# Swapping nanobody side chains against an aminoglycoside phosphotransferase

The target is an actinomycete protein annotated as an aminoglycoside phosphotransferase, and this sequence may be just one domain of it.

Target sequence: MWIRDGSLRALENILIGYSVALDVHGIDEKPVMWPDGPFAQWVQSRFGWSMSAGWAFAIQAHAEGEEPLEVFFRLLDEYRAG

The binder is a 116-residue nanobody, starting from: QVQLQESGGGLVQPGGSLRLSCAASGDISSIIIMGWYRQSPGKQRELVATIFLLGGISHVYSVKGRFTISRENAKNAWYLQMNSLKPEDTGVYYCHAFDLTLLSSWGQGTQVTVSS

The predicted pose of the binder on its target:
């Protein structure tokens, strides 16, 4: 079954590709927006959401009536402030 | 940095139409999501419509079929065509851009008033 709100998964894929294109030679840590990277780990530690399928899926599953993209922007703002 | 400027707001009767424009300048090559939000008096800003760089479009349910987001790459602009306007569509409309550096940019806002 195809999920109609695939926009957030598409955004995740764009950011993965961008991180690869920026070259990760010598980097020991995952890029911030990797599916289980620092942002995902922060969301998991704060809300307990599983990141086994990445932050895009987790946000989609837990948006609870809000637009997933709005949830993403809010969480990203909180992550960057803290 | 990306700078955004809205235009096209105004006063319109119920059932009328408006076309909002957003012009982008600055480092626009990194924009990956373009959109429109609105804020009604006493309420929080809410998403109205988005368009992805790769062409994906999403509209919030309450405006689906009445509003259409589009973009014009040659002018670095995107638009919100608003048809069949209702009083509940009244608010300040903001254009929004999100880029690869994970930054959001916002316009100043343009007032839309739907009243008899």
């Amino acid at each position: 079954m195809w999920i109609r709100d695939g926009s957030l998964r598409a955004l995740e894929n764009i950011l993965i590709g961008y991180s690869v294109a920026l070259d990760v030679h010598g980097i020991d840590e995952k890029p911030v927006m990797w599916p289980d990277g620092p942002f995902a780990q922060w969301v998991q530690s704060r809300f307990g959401w599983s990141m086994s399928a990445g932050w895009a899926f987790a946000i989609q599953a837990h948006a609870e009536g809000e637009e997933p993209l709005e949830v993403f922007f809010r969480l990203l703002d909180e992550y960057r402030a803290g | 940095q990306v700078q955004l400027q809205e235009s096209g707001g105004g006063l319109v009767q119920p059932g009328g139409s408006l076309r909002l424009s957003c012009a982008a300048s600055g480092d626009i090559s990194s924009i990956i999501i373009m959109g429109w939000y609105r804020q009604s008096p006493g309420k929080q800003r809410e998403l109205v419509a988005t368009i992805f760089l790769l062409g994906g479009i999403s509209h919030v349910y309450s405006v689906k079929g009445r509003f259409t987001i589009s973009r014009e790459n040659a002018k670095n602009a995107w638009y919100l065509q608003m048809n069949s306007l209702k009083p509940e569509d009244t608010g300040v409309y903001y254009c929004h851009a999100f880029d690869l550096t994970l930054l959001s940019s916002w316009g100043q806002g343009t007032q839309v008033t739907v009243s008899s």

The site takes in the target's N-terminal loop (Met1 to Arg4), helical residues from Ser7 to Tyr18 and from Leu69 to Arg80, and loop residues Val32, Met33 and Glu67. Numbering is sequential along each chain, with no antibody scheme applied.

Every structure and binding outcome here is a computed prediction, and nothing is measured. Each step makes several swaps in the binder and is compared with the running best, so credit can rarely go to one swap.

## The binder's CDR loops

Step 1 makes I33P in CDR1, with L102V and S104H in CDR3. The starting design has no reliable placement on the target, so its residues have no assignable partners. Following these swaps, the binder is predicted to bind more weakly. It remains unplaced, leaving no contacts to explain why.

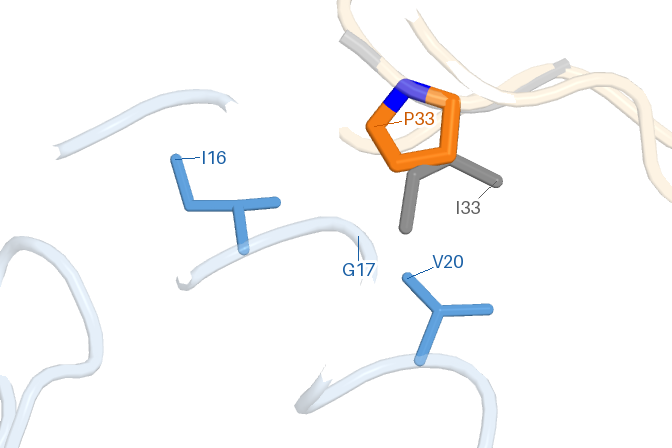
I33P near target Ile16, Gly17 and Val20, with the old binder laid onto the new pose; the old side chain is gray, the new one orange and the target's residues blue. The close-ups each come from a single predicted structure, whose polar contacts are dashed; the text follows the consensus of the predictions, so the two can differ.

Step 2 tries F52D in CDR2 and S104R, again with no known contacts to give up. With these introduced, predicted affinity holds steady, so the start remains the running best. A pose does emerge: Asp52 grazes target Ala10, while Arg104 lies against target Phe73 and forms a salt bridge with target Asp77. Arginine suits that pair, having a greasy stem and a positive tip.

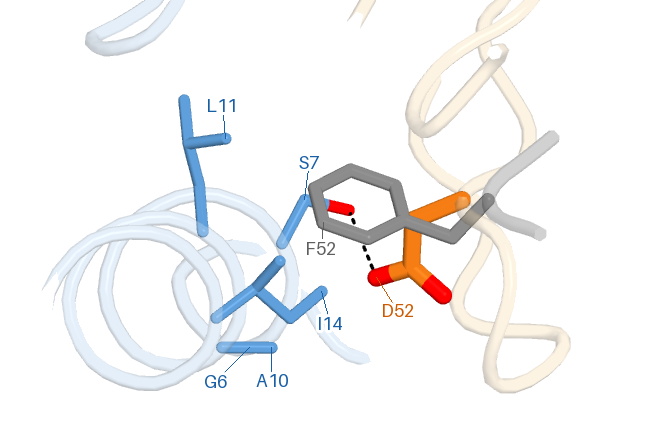
F52D with target Gly6, Ser7, Ala10, Leu11 and Ile14.

Step 3 puts I32W, T50V and L102M into the unplaced starting design, one in each CDR. The variant, modelled with the target, is seemingly a weaker binder. Its position is too uncertain to suggest a cause.

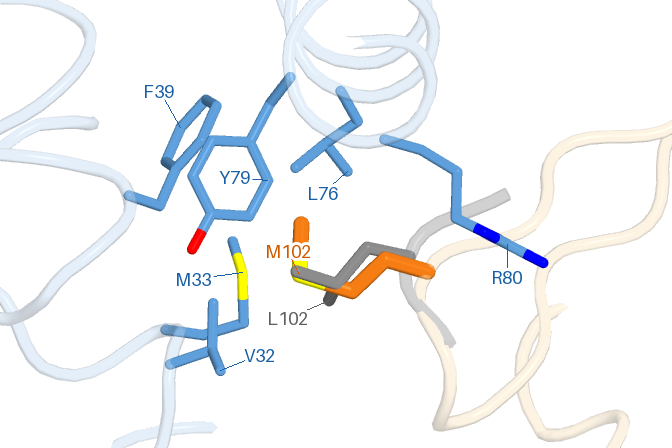
L102M near target Val32, Met33, Phe39, Leu76, Tyr79 and Arg80, with the old binder laid onto the new pose.

Step 4 enlarges binder residues whose partners are still unknown, through I33F, T50L and F98W. These swaps render the binder less potent at binding in the prediction. The added hydrophobic bulk yields no dependable pose.

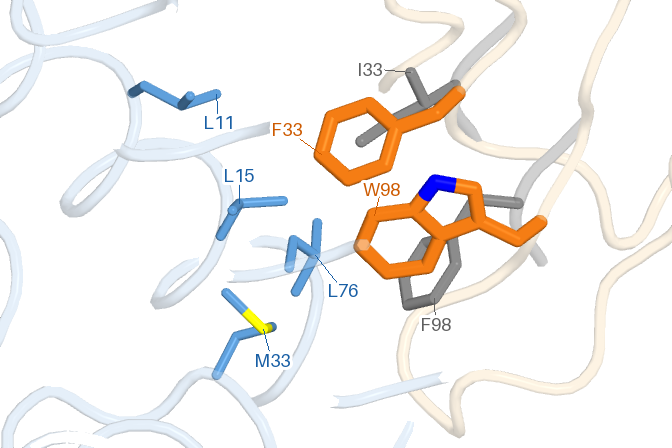
F98W and I33F near target Leu11, Leu15, Met33 and Leu76, with the old binder laid onto the new pose.

Step 5 combines I57T and S58G in CDR2 with S104R, still on the unplaced start. The predicted binding outcome is a gain, and this becomes the running best. Arg104 again meets target Phe73 and Asp77. Thr57 brushes target Arg4, and Gly58 brushes target Trp2 and Arg4. Since S104R also appears in the neutral step 2, the CDR2 swaps may matter, perhaps by letting that loop approach the target's N-terminus.

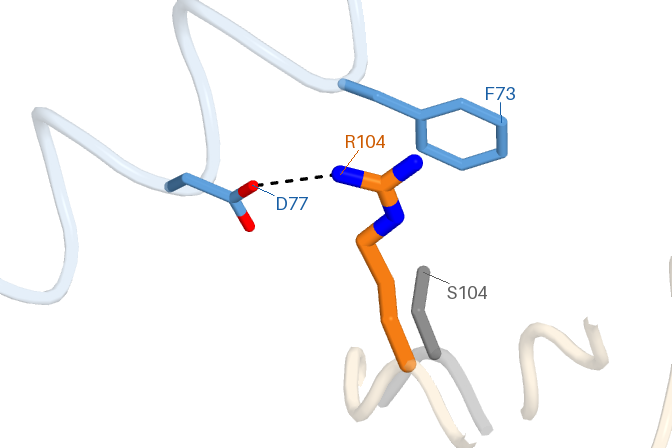
S104R with target Phe73 and Asp77.

## Around target Leu11 and Arg80

Step 6 makes I33L, T57I and L103R. Binder Ile33 rests on target Leu11, while Thr57 and Leu103 only skim target Arg4 and Arg80, respectively. Following these swaps, the binder is expected to bind about as strongly as before, and none is kept. Leu33 shifts to target Leu69, which binder Thr50 leaves, and neither Ile57 nor Arg103 finds a lasting partner. This looks like one hydrophobic contact traded for another.

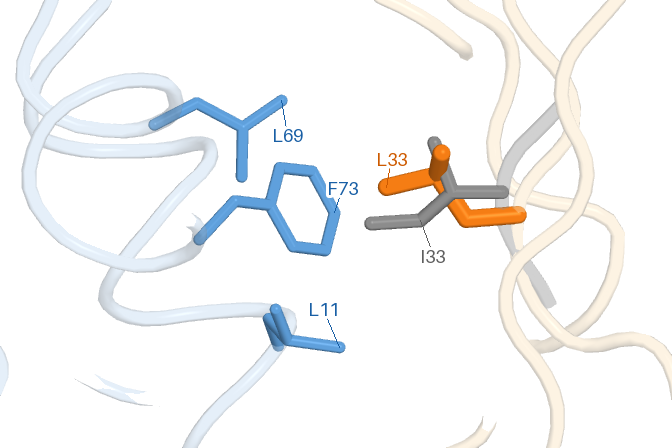
I33L with target Leu11, Leu69 and Phe73.

Step 7 brings L53I, L54N and L103E. Binder Leu53 has no regular partner, Leu54 lies against target Ile14, and Leu103 skims target Arg80. With these introduced, predicted affinity rises, and all are carried forward. Glu103 forms a salt bridge with target Arg80, while Ile53 and Asn54 lightly touch target Ile14 and Ala10, respectively. The new charge pair is a plausible contributor, though it is not tested alone.

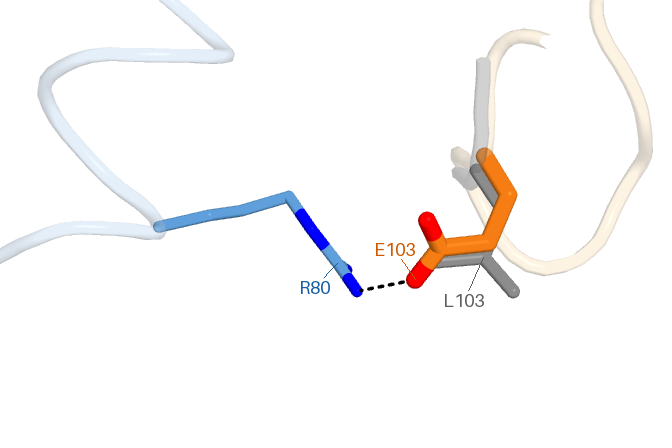
L103E with target Arg80.

Step 8 pairs I28V with I33L. Binder Ile28 makes no consistent contact, and Ile33 now spans target Leu11 and Leu69. The modelled variant is seemingly no different as a binder and is set aside. Val28 stays clear of the target, and Leu33 keeps only target Leu69. Binder Ile53 settles onto target Ile14 as Leu102 leaves target Leu15, so the small shifts may cancel.

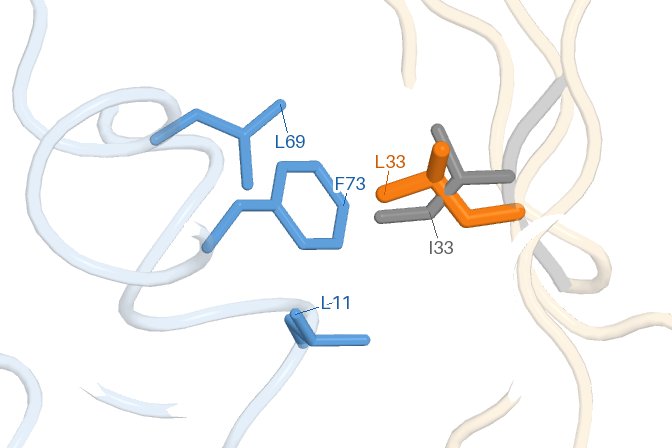
I33L with target Leu11, Leu69 and Phe73.

## CDR3 and the target's helices

Step 9 makes T57F, F98P and L100Y. Binder Thr57 skims target Arg4, Phe98 nestles among target Leu11, Phe72, Phe73 and Leu76, and Leu100 leans on target Tyr18. These swaps render the binder far less potent at binding in the prediction. It no longer docks reliably. F98P is my main suspect, since proline removes a well-surrounded aromatic ring and constrains the backbone.

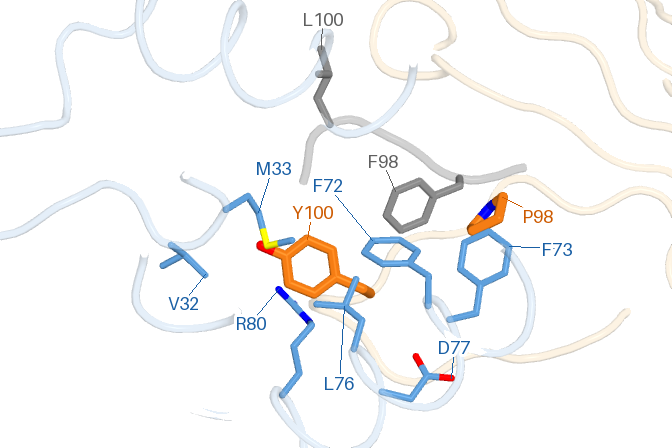
F98P and L100Y near target Val32, Met33, Phe72, Phe73, Leu76, Asp77 and Arg80, with the variant laid onto the earlier design's pose.

Step 10 tries G56D, F98Y and E103I. Binder Gly56 has no stable partner, Phe98 occupies its hydrophobic cluster, and Glu103 pairs with target Arg80. Against the running best, the computed outcome is a loss.

Tyr98 hydrogen-bonds to target Asp77 and the Phe73 backbone and still lies against target Phe73 and Leu76, but leaves Leu11 and Phe72. Ile103 cannot make the salt bridge, and Asp56 finds no partner. Binder Ile33, Tyr37 and Leu47 gather on target Phe73, while Ile32 loses target Leu11 and Ile14, and Leu102 loses target Leu15. The hydroxyl may draw the ring toward polar partners at the expense of packing.

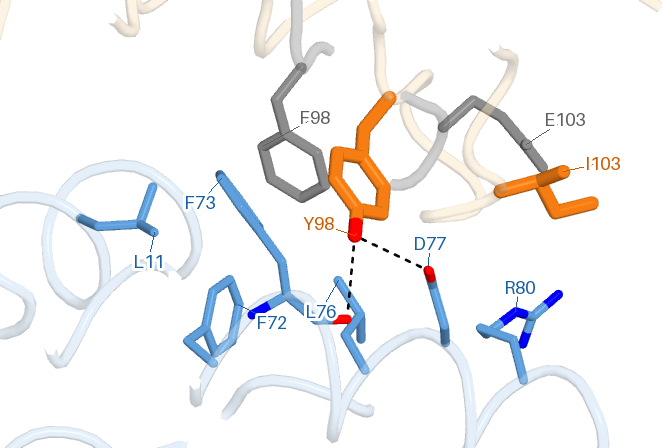
F98Y and E103I with target Leu11, Phe72, Phe73, Leu76, Asp77 and Arg80.

Step 11 introduces H96W, L102Q and R104L. Binder His96 and Arg104 both touch target Phe73, Arg104 also bridges to target Asp77, and Leu102 sits among target Leu15, Met33, Leu76 and Arg80. Following these swaps, predicted binding is much weaker, with no trustworthy pose. Crowding at 96, a polar amide in a greasy spot at 102 and the missing charge at 104 could each contribute.

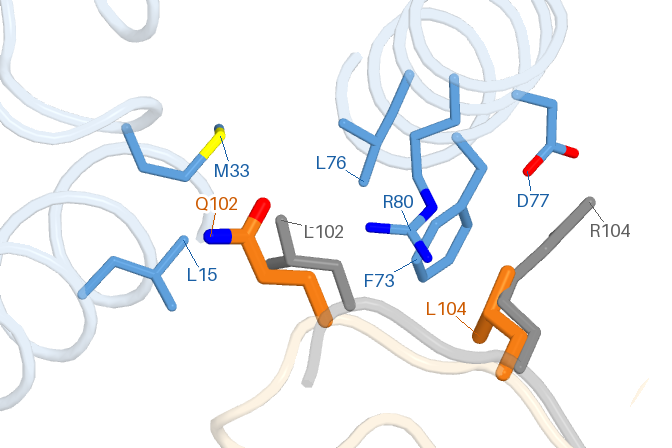
L102Q and R104L near target Leu15, Met33, Phe73, Leu76, Asp77 and Arg80, with the variant laid onto the earlier design's pose.

Step 12 shortens binder Ile28, which has no steady partner, and Leu100, which leans on target Tyr18, through I28V and L100V. With these introduced, computed affinity holds steady, and the running best stays. Val100 still reaches target Tyr18, so a smaller hydrophobe appears sufficient. Val28 remains free, and binder Ile32 and Leu102 slip off target Leu11 and Leu15, respectively, at little apparent cost.

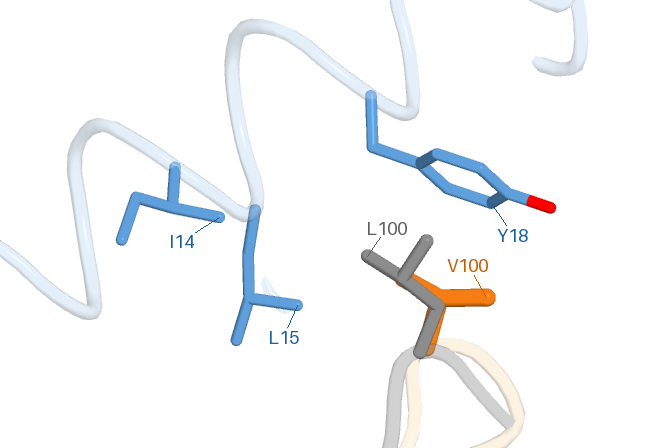
L100V with target Ile14, Leu15 and Tyr18.

## CDR1, CDR2 and the target's N-terminal end

Step 13 makes I33F, N54F and G58Q. Binder Ile33 spans target Leu11 and Leu69, Asn54 grazes target Ala10, and Gly58 grazes target Trp2 and Arg4. The modelled variant is seemingly a weaker binder. Phe33 trades target Leu11 for Phe73, and binder Phe52 picks up target Ile14, but Phe54 and Gln58 find no lasting partners. Binder Tyr61 loses its backbone hydrogen bond with target Met1, suggesting that the bulkier side chains disturb the fit along the N-terminus.

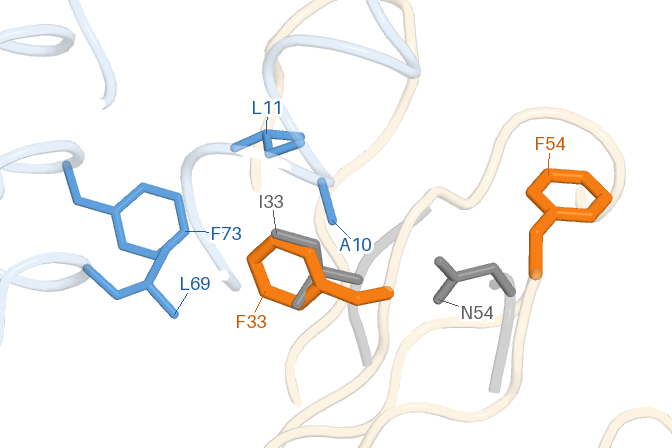
I33F and N54F with target Ala10, Leu11, Leu69 and Phe73.

Step 14 combines F52D, D99L and L100V. Binder Phe52 lies on target Ser7 and Leu11, Asp99 has no regular partner, and Leu100 meets target Tyr18. These swaps render the binder more potent at binding in the prediction, making it the new running best.

Asp52 and binder Ile53 rest against target Ile14, Val100 keeps target Tyr18, and Leu99 has no steady contact. Binder Leu102 leaves target Leu15 but gains a backbone hydrogen bond to target Arg80. The Glu103 salt bridge disappears, so it seems dispensable here. Because L100V appears in the neutral step 12, the other swaps are likelier contributors, perhaps by reseating the loops.

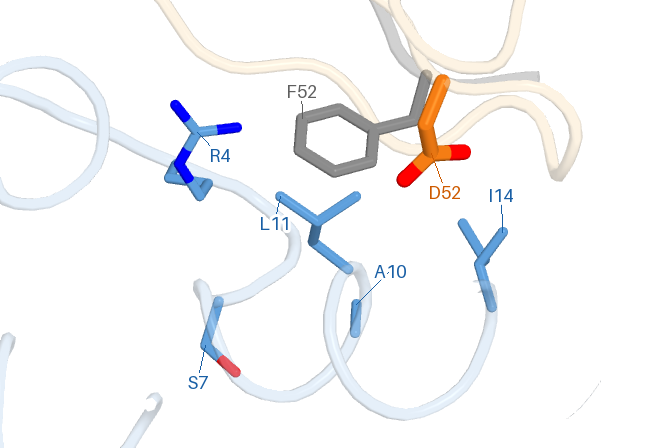
F52D with target Arg4, Ser7, Ala10, Leu11 and Ile14.

Step 15 tries I32W, T50L and H59F. Binder Ile32 lies against target Ile14 and Leu15, Thr50 hydrogen-bonds to target Arg4, and His59 pairs backbone to backbone with target Ile3. The predicted outcome against the running best is a large loss, and the binder cannot be placed with confidence. Tryptophan may be too big at 32, and leucine lacks threonine's hydroxyl. Both I32W and T50L also appear in earlier predicted losses, though never alone.

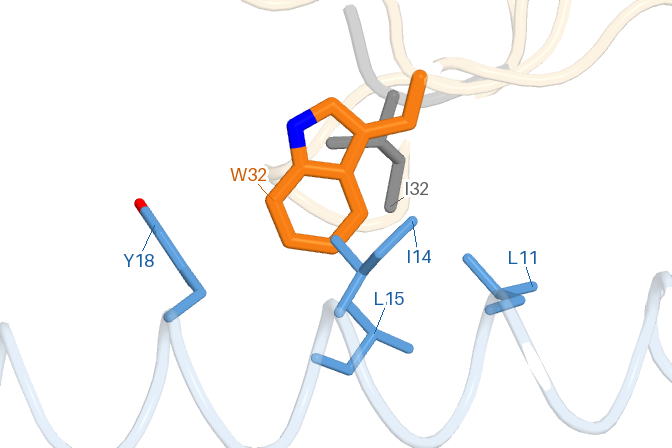
I32W with target Leu11, Ile14, Leu15 and Tyr18.

Step 16 repeats I28V and I33L on the current running best, where Ile28 is free and Ile33 touches target Leu11 and Leu69. Following these swaps, the binder is predicted to bind more strongly, and both are kept. Val28 stays free, while Leu33 holds those target leucines and adds target Phe73. Target Arg4 gains a salt bridge with binder Asp52 and a hydrogen bond with the backbone of binder Gly56. The same pair is neutral in step 8, so its benefit apparently depends on the step 14 swaps, possibly the acid at 52.

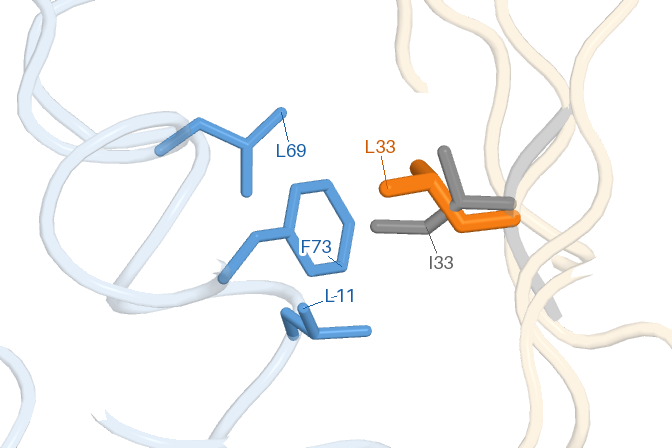
I33L with target Leu11, Leu69 and Phe73.

## Binder position 58 and the CDR3 contacts

Step 17 makes G58Y, T101E and L102D. Binder Gly58 skims target Trp2, Ile3, Arg4 and Ser7, and Thr101 skims target Arg80. Leu102 sits against target Met33, Leu76 and Arg80, with its backbone hydrogen bond to the arginine. With these introduced, predicted affinity falls sharply, and no dependable pose remains. Despite the nearby arginine, aspartate probably suits Leu102's greasy surroundings poorly, and tyrosine may crowd position 58.

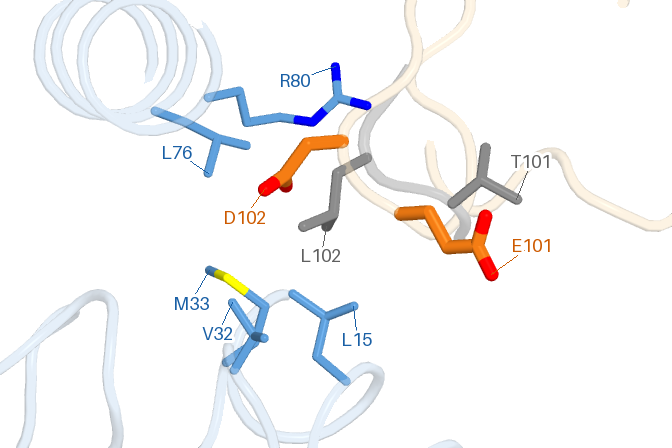
L102D and T101E near target Leu15, Val32, Met33, Leu76 and Arg80, with the variant laid onto the earlier design's pose.

Step 18 tries G58D, V100F and R104Q. Binder Gly58 skims the target's N-terminal residues, Val100 touches target Tyr18, and Arg104 engages target Phe73 and Asp77. The modelled variant is seemingly no different as a binder and is not adopted.

Asp58 fits against target Ser7, and Phe100 keeps target Tyr18. Gln104 retains target Phe73 and hydrogen-bonds to target Asp77, so a long polar side chain may stand in for the charge. The framework also shifts: binder Leu47 and Val60 reach target Glu67, Leu47 leaves target Trp2 and gains a backbone hydrogen bond to target Glu70, and Tyr37 lets go of that glutamate.

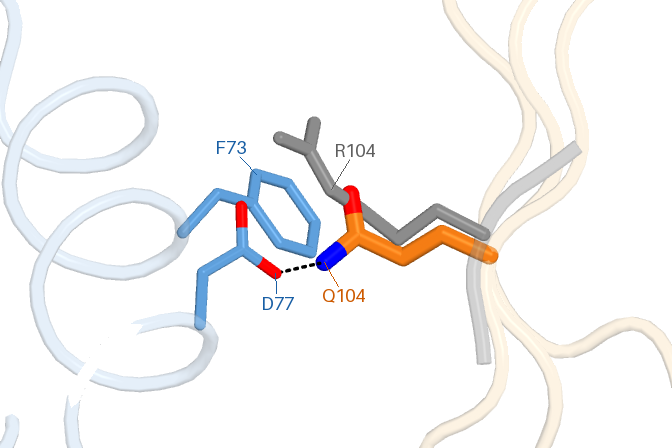
R104Q with target Phe73 and Asp77.

Step 19 pairs T101H with R104N, replacing a light touch on target Arg80 and the arginine that holds target Phe73 and Asp77. These swaps render the binder less potent at binding in the prediction. His101 still only skims target Arg80, and Asn104 scarcely reaches Phe73 or Asp77 on the target, probably because it is shorter than glutamine or arginine. Binder Asp52 and Gly56 lose their bonds to target Arg4, and binder Leu47's backbone replaces Tyr37 in hydrogen bonding to target Glu70.

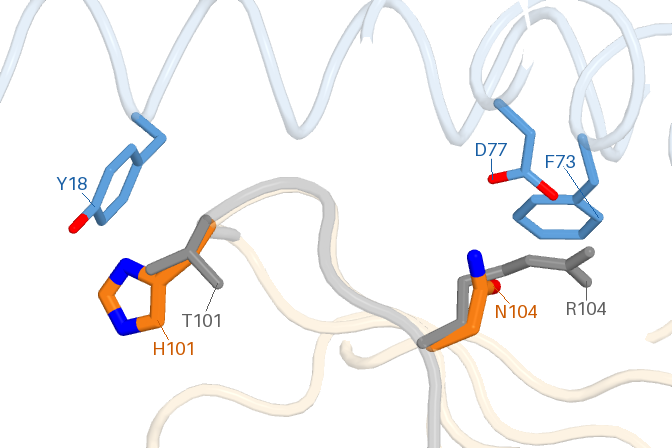
R104N and T101H with target Tyr18, Phe73 and Asp77.

## What the target wants from a binder

The overall best is the step 16 design, carrying I28V, I33L, F52D, L53I, L54N, I57T, S58G, D99L, L100V, L103E and S104R. It is predicted to bind far better than the start, with moderate confidence in the modelled interface.

Its sequence: QVQLQESGGGLVQPGGSLRLSCAASGDVSSIILMGWYRQSPGKQRELVATIDINGGTGHVYSVKGRFTISRENAKNAWYLQMNSLKPEDTGVYYCHAFLVTLERSWGQGTQVTVSS

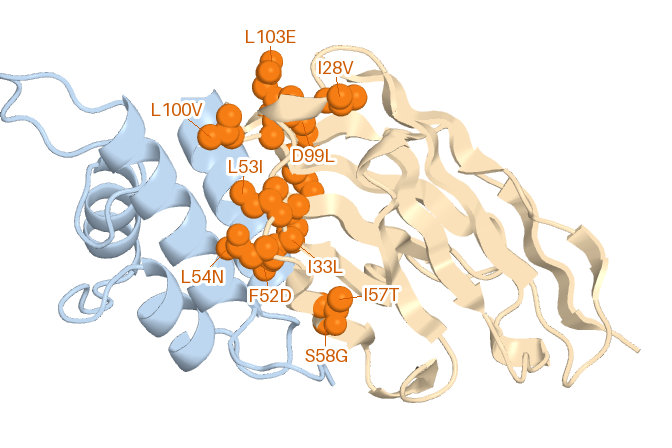
The whole final complex, with the target pale blue, the binder pale orange and side chains that differ from the start as orange spheres.

The predictions favor a hydrophobic center. Binder Phe98 sits among target Leu11, Phe72, Phe73 and Leu76, with His96 alongside on target Phe73. Aliphatic side chains surround it: Ile32 on target Leu11, Ile14 and Leu15, Leu33 on target Leu11, Leu69 and Phe73, Ile53 on target Ile14, and Leu102 on target Met33, Leu76 and Arg80. Binder position 100, facing target Tyr18, tolerates valine, leucine or phenylalanine.

At the edges, they favor polar partners with enough reach. Binder 104 wants arginine, or perhaps glutamine, for target Asp77, and Asp52 pairs with target Arg4. The backbones of binder Gly56, Thr57, His59 and Tyr61 hydrogen-bond along the target's N-terminus, while binder Thr50 and Leu47 rest on target Trp2 and Tyr37 bonds to target Glu70.

The predictions disfavor aromatic bulk at binder 32, 33 and 58, hydrophobic replacements for Thr50, and short or purely greasy side chains at 104. Every variant replacing Phe98 or Leu102 is also predicted to bind more weakly. All of these swaps come bundled with others, so treat them as leads, but the cautious choice is to preserve that center and keep polar groups out of it.